Tuning a helical minibinder against a fungal SRPBCC domain protein

The surface this binder covers is a largely hydrophobic patch, assembled from strands, loops and a helical stretch of an SRPBCC domain-containing protein from Xylariales. The binder is a 94-residue miniprotein with three helices.

Target sequence: MGQSQSLSTQIEIAATPETFLDFQRYKEWHQTFSITSLDPGKQPMDLKPGDRLEVDIKGFSFKSTVVENSPECFQWLGSVPVLFHGAHQFHFSHSQETPGGTTLVQKEDFTGLLAFMMRPGWRMEKQSRENFNALNRDLKAAAEKVAS

Starting binder: DREERRDLEEQLVRSLKVWIHIVEEDLEEDRREDRRGDRRSDREREFEYELLEILKKFRRLLKKHKDKGGDSDDFEEAVRDFRKAIRELAKRYQ

Folding the sequences together gives this model.
């Protein structure tokens, strides 16, 4: 029996969705979260489903697999059989609220035996939500700086 | 297949190290918050202590299995026992 949970956050960014295609820039402006291609010659826009990444969160590194890399969505799957699967997603859409801007939805779908640790309102879920929102704010600041 | 099982076992041991660290750090932060008068519920704390014990037991069983040369039946039994323990924990804290 699998457990499933979902965590979703949202932020408005005054910059076009194209600003977010270069995932290597996450490392340059977020000290606790980074994404590195396991193919050192591959550019972020060239990543395809099945390509491998190394993701580092607060000094803990794990390997992930790209699921989608399009102008509207960047998604990877972090997987540890039995214990935990996390489908981490960034959705970029043209904003209905911010003219010329982006609505960013950062979401993760958790499955596996440990996924129930992410139940709404529990400390682990709250901490993860705070981490997602911190990244959202850093992405917003960086993207709006470039756009201005 | 023996190579696939060894790869899975190594993956699990590495992941358990990470999860144990995460839960230990969360419990340590809870102790600091408790001393400052900010606290989580007793229920969440009890859950994390029980989870930590289950994770540590599973890690010990995997290391013992590896040290003794590995038998597929022993590994599968350890995984089965872990799954059962986690499911029972989740039911108690639903």

At the start, the binder's first helix runs past target Phe60, Val80, Pro81 and Leu83 toward Met124 and the positively charged Arg123. Its second helix meets target Phe116, Met117 and Trp122, and its third lies against Val82, Leu83, Leu113 and Phe116. Nothing here is measured at the bench: the structures are computer models, and every outcome is judged from them. Each round makes one mutation in the binder and compares it with the incumbent, the best design so far.

1. The mutation p.Arg87His changes a third-helix residue that only grazes target Leu113. Predicted affinity is essentially unchanged, so the starting design remains the incumbent. His87 brushes target Met1, and binder Arg83 loses its contact with target Val82. Position 87 seems to lie at the rim of the interface, where trading a long cation for a compact ring matters little.

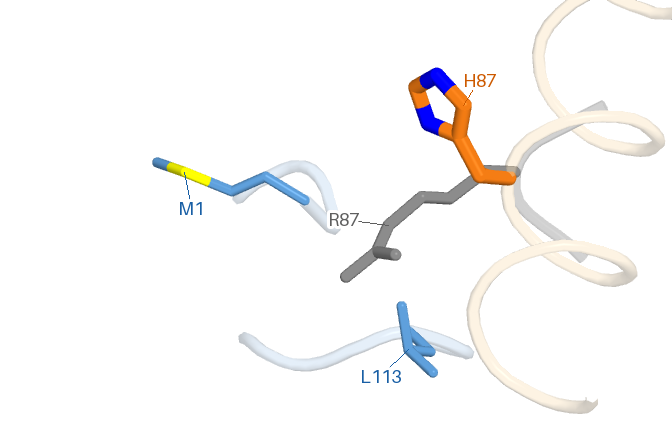
Close-up of p.Arg87His with target Met1 and Leu113, showing the old side chain in gray, the new one in orange and target residues in blue. Here and below, any dashes link polar atoms that lie close in one sampled model; the description keeps to bonds found in a majority of the models.

2. Binder Ala90, near the end of the third helix, rests against target Phe116, and p.Ala90Leu enlarges it. This is predicted to strengthen binding, and the mutant becomes the incumbent. Leu90 still meets Phe116, which binder Leu51 now reaches too, while binder Leu12 and Val79 pick up target Val82. Binder Glu44 gives up target Trp122 and its hydrogen bond to the Arg123 backbone, and binder Phe47 leaves target Met117. Leucine probably covers more of the aromatic ring than a lone methyl group can, though the rearrangements elsewhere may contribute.

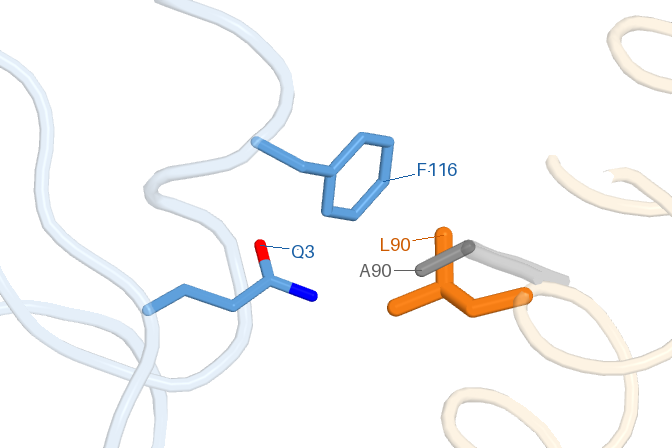
Close-up of p.Ala90Leu with target Gln3 and Phe116.

3. One helical turn earlier, binder Ile86 contacts target Leu113; p.Ile86Leu moves the branch point of its side chain. Predicted affinity stays about level, and Ile86 is kept. Leu86 holds the same contact, but the binder shifts on the target. Binder Glu44 regains target Trp122 and forms a salt bridge with Arg123, and binder Asp26 reaches target Met124. Meanwhile binder Gln11 loses target Val80 and a hydrogen bond to the Ser79 backbone, and binder Leu12 loses target Val82. These gains and losses may roughly cancel.

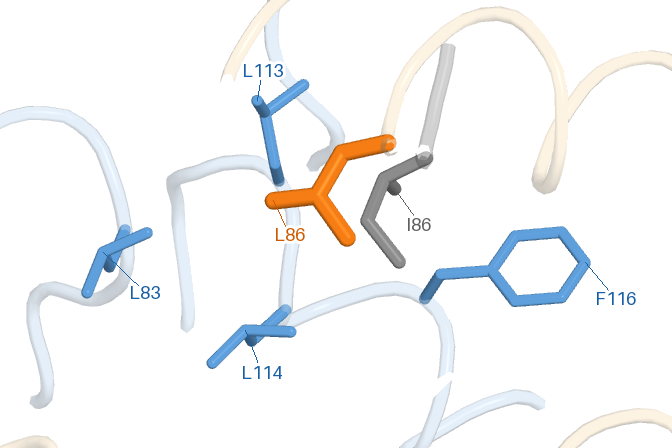
Close-up of p.Ile86Leu with target Leu83, Leu113, Leu114 and Phe116.

4. In the first helix, p.Ser15Thr adds a methyl group to a residue that touches target Phe60 in the incumbent. Predicted affinity is higher, and Thr15 is carried forward with Leu90. The threonine contacts target Val80 and Leu83 as well as Phe60. Farther off, binder Ile22 and Glu25 gain target Arg123 and binder Phe58 gains target Val82, while binder Val18 loses target Phe60. The extra methyl likely fills a small hydrophobic gap that serine leaves open.

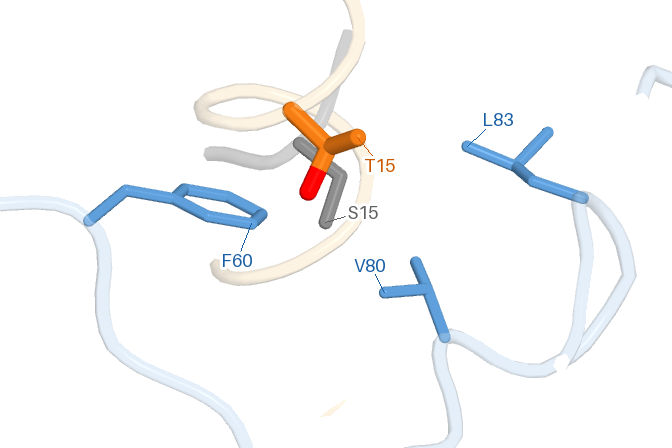
Close-up of p.Ser15Thr with target Phe60, Val80 and Leu83.

5. Next door, binder Arg14 makes only glancing contact with target Phe60 and Ser61, and p.Arg14Lys shortens it while keeping the charge. The change makes no real difference to predicted binding, so arginine stays. Lys14 has no consistent partner on the target. Losing so faint a contact apparently costs little.

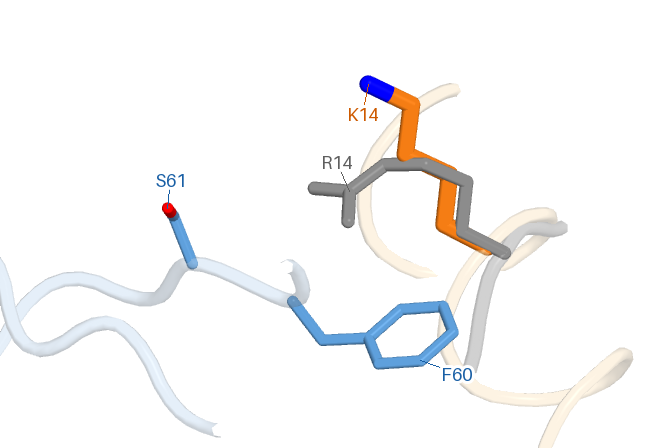
Close-up of p.Arg14Lys with target Phe60 and Ser61.

6. With p.Leu90Tyr, an aromatic ring replaces the leucine that sits against target Phe116. The mutation is predicted to weaken binding and is dropped. Tyr90 keeps Phe116 and extends to target Gln3, but binder Ile22 and Glu25 lose target Arg123, and binder Phe82 loses target Leu113. Taken with alanine and leucine, this suggests that a medium aliphatic side chain fits best. A longer, stiffer ring with a polar tip may disturb how the rest of the binder sits.

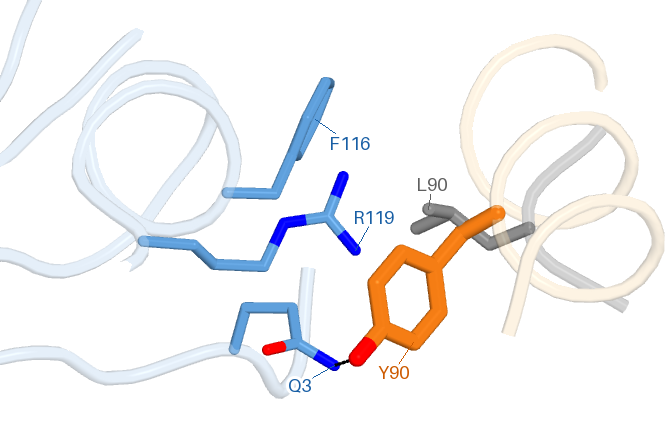
Close-up of p.Leu90Tyr with target Gln3, Phe116 and Arg119.

7. Binder Gln11 in the first helix lies against target Val80, and p.Gln11Leu swaps its amide for hydrocarbon. Predicted affinity is higher; the new incumbent carries Leu11, Thr15 and Leu90. Leu11 stays on Val80. Binder Arg14 now settles against target Phe60 and hydrogen bonds to the Ser61 backbone, while binder Thr15 lets go of Phe60. A nonpolar side chain is plausibly the better neighbor for valine, since it has no amide to strip of water, and the repositioned arginine may help too.

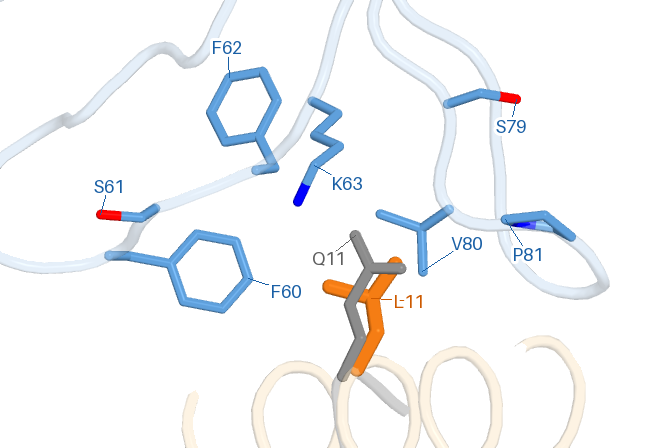
Close-up of p.Gln11Leu with target Phe60, Ser61, Phe62, Lys63, Ser79, Val80 and Pro81.

8. On the second helix, p.Glu48Met removes the charge from a residue that just skims target Trp122. The incumbent stands, with predicted affinity much the same for both designs. Met48 also only skims the tryptophan, and binder Glu25 loses target Arg123. Methionine can sit well on an aromatic ring, but this position is probably too far away to take advantage of that.

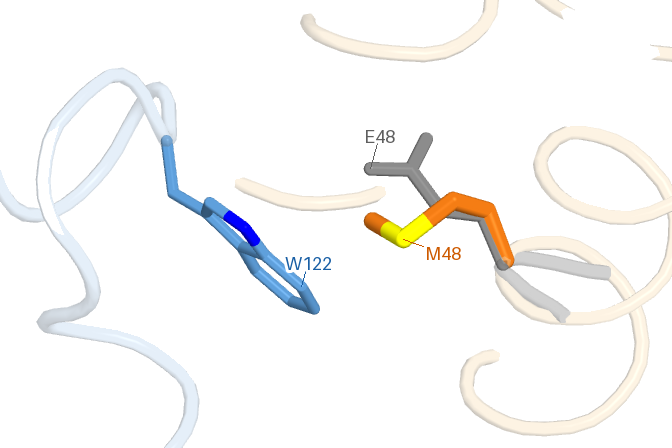
Close-up of p.Glu48Met with target Trp122.

9. Binder Ile22 in the first helix touches target Arg123 and Met124, and p.Ile22Ala cuts it back to a methyl group. Predicted binding hardly moves, and Ile22 is retained. Ala22 keeps Met124 but no longer reaches Arg123, and binder Arg14 comes off target Phe60. The bulk of isoleucine evidently adds little here, a reminder that a visible contact need not be an important one.

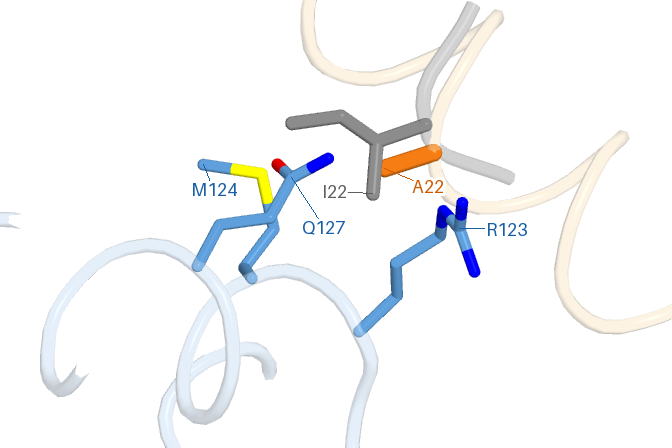
Close-up of p.Ile22Ala with target Arg123, Met124 and Gln127.

10. The mutation p.Leu8Asp puts a negative charge early in the first helix, where leucine contacts target Pro81. Predicted affinity is comparable to that of the incumbent, which keeps Leu8. Asp8 still touches the proline, and binder Leu11 gains target Phe60. Burying a carboxylate is normally costly, so this spot is probably exposed enough for it to stay hydrated.

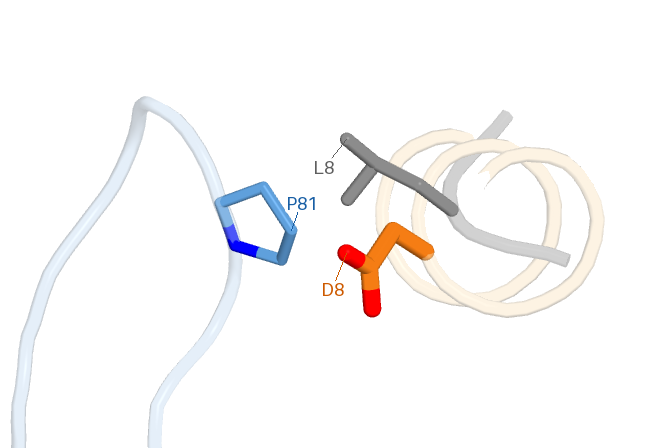
Close-up of p.Leu8Asp with target Pro81.

11. Farther along the first helix, binder Asp26 lies against target Arg123, and p.Asp26Asn neutralizes it with little change in shape. Predicted affinity is lower, so the aspartate stays. Asn26 does make a hydrogen bond to Arg123, and no other contacts change. The likely loss is electrostatic: a carboxylate attracts a nearby arginine even without a well-formed salt bridge, and a neutral amide may not make up for that.

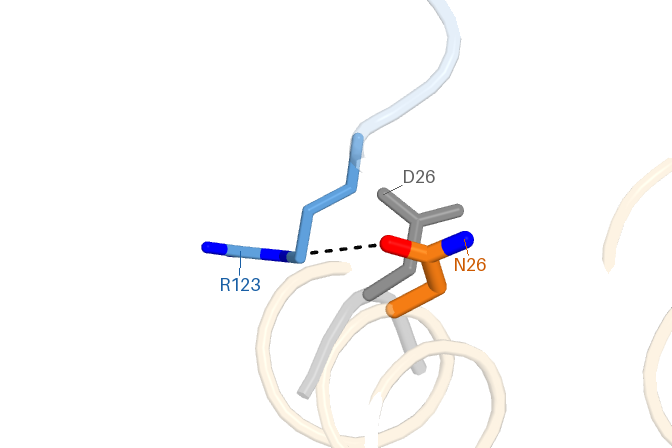
Close-up of p.Asp26Asn with target Arg123.

12. In the third helix, binder Arg83 leans on target Leu113, and p.Arg83Val makes it short and nonpolar. The result is a near tie in predicted affinity, leaving the incumbent in place. Val83 maintains the Leu113 contact and binder Glu48 gains target Trp122, but binder Leu12 loses target Val82 and Leu83, and binder Thr15 loses target Val80. Arginine probably serves here through its hydrocarbon stem, which valine can replace, and its charge appears dispensable.

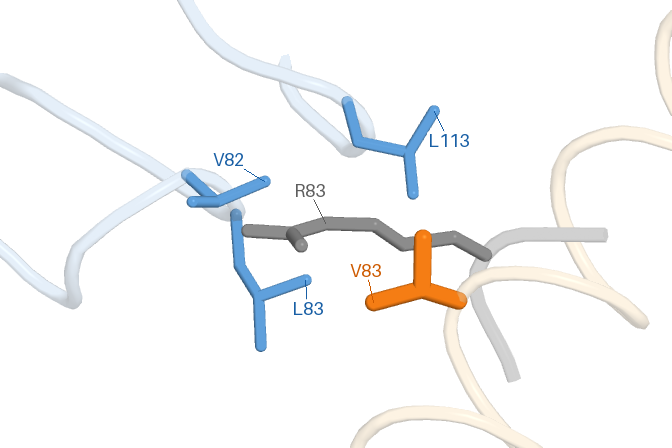
Close-up of p.Arg83Val with target Val82, Leu83 and Leu113.

13. Binder Leu16, midway along the first helix, contacts target Leu83; p.Leu16Asn substitutes a polar side chain of similar size. Predicted affinity is far lower, and the mutation is discarded. Asn16 scarcely reaches Leu83, and the binder moves to a different pose. Binder Trp19 trades target Phe84 for Leu83, binder Leu12 loses target Val82, and binder Arg14 loses target Phe60. New contacts from binder Thr15 to target Phe60 and from binder Glu44 to target Trp122 do not compensate. Leu16 likely anchors the hydrophobic center of the interface, and it may also support the binder's own helical bundle.

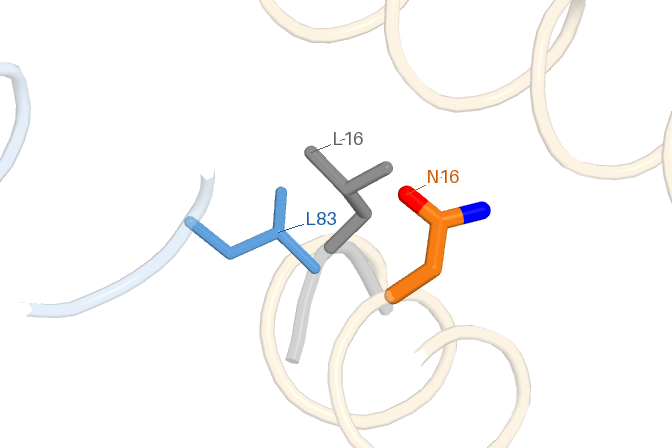
Close-up of p.Leu16Asn with target Leu83.

14. Back at the binder arginine that rests on target Leu113, p.Arg83Trp introduces the largest aromatic side chain. It is predicted to weaken binding sharply, so Arg83 remains. Trp83 touches both Leu113 and target Val82, and hydrogen bonds to the backbone of the latter. Binder Trp19 gains target Leu83 and binder Arg87 gains Leu113, which binder Phe82 loses. These contacts do not explain so large a drop. Since valine is tolerated, rigid bulk is a likelier cause than the missing charge.

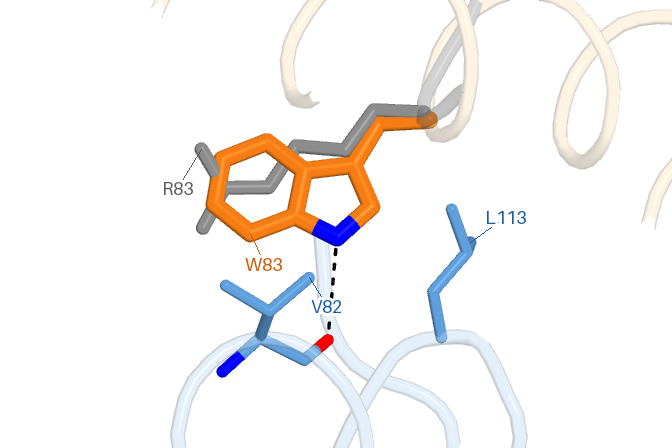
Close-up of p.Arg83Trp with target Val82 and Leu113.

15. The mutation p.Arg83Tyr places a single aromatic ring at the same position, again replacing the arginine beside target Leu113. Predicted affinity is lower, though by less than with tryptophan, and the incumbent is unchanged. Tyr83 also contacts target Val82 and Leu113 and hydrogen bonds to the Val82 backbone, with nothing lost elsewhere. Again the contacts offer no explanation. The series suggests that this site accepts small or flexible side chains and penalizes rings increasingly with size.

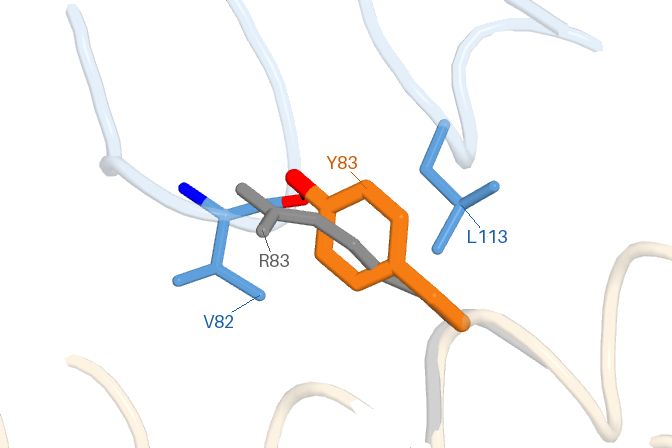
Close-up of p.Arg83Tyr with target Val82 and Leu113.

16. Binder Arg87 lightly brushes target Met1 and Leu113, and p.Arg87Gln makes it shorter and neutral. The models show no appreciable change in affinity, and arginine is kept. Gln87 brushes the same residues. As with histidine, the position appears too peripheral for the substitution to matter.

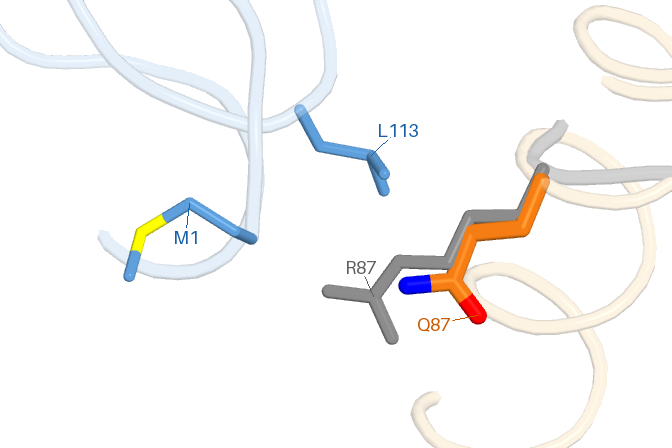
Close-up of p.Arg87Gln with target Met1 and Leu113.

The best design overall is the incumbent from round 7, which combines p.Gln11Leu, p.Ser15Thr and p.Ala90Leu. Its predicted affinity is far higher than that of the starting binder, and its interface is modelled with confidence.

Final binder: DREERRDLEELLVRTLKVWIHIVEEDLEEDRREDRRGDRRSDREREFEYELLEILKKFRRLLKKHKDKGGDSDDFEEAVRDFRKAIRELLKRYQ

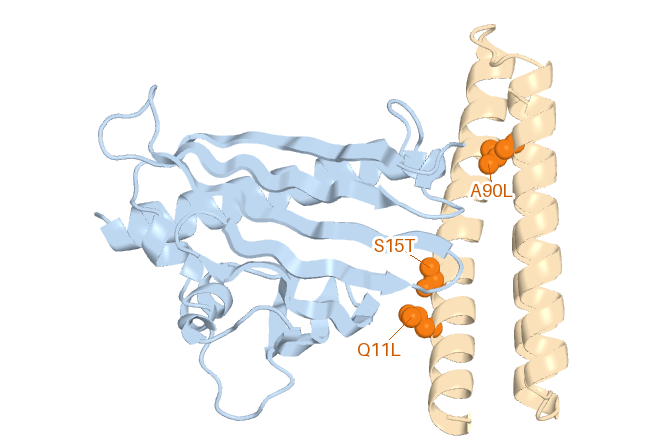
The whole final complex, with the target in pale blue, the binder in pale orange and the side chains that differ from the start as orange spheres.

For this target, the predictions favor closely fitted, modestly sized side chains over the hydrophobic patch. Target Val80 and Leu83 are best served by leucine at binder position 11, threonine at 15 and, especially, leucine at 16. Target Phe116 prefers leucine at binder position 90 to either alanine or tyrosine, and target Leu113 accepts isoleucine or leucine at 86. Binder Leu12, Trp19, Phe47, Leu51 and Phe82 complete the modelled hydrophobic contact, although none is tested by mutation.

Beside target Arg123, the predictions favor keeping the negative charge of binder Asp26, with binder Glu29 supplying a modelled salt bridge. Binder positions 8, 14, 22, 48 and 87 tolerate the substitutions tried but gain nothing from them. The changes to avoid are a polar residue at binder position 16, a neutral amide at 26, tyrosine at 90 and bulky aromatics at 83, even when the new side chain adds a contact or a hydrogen bond.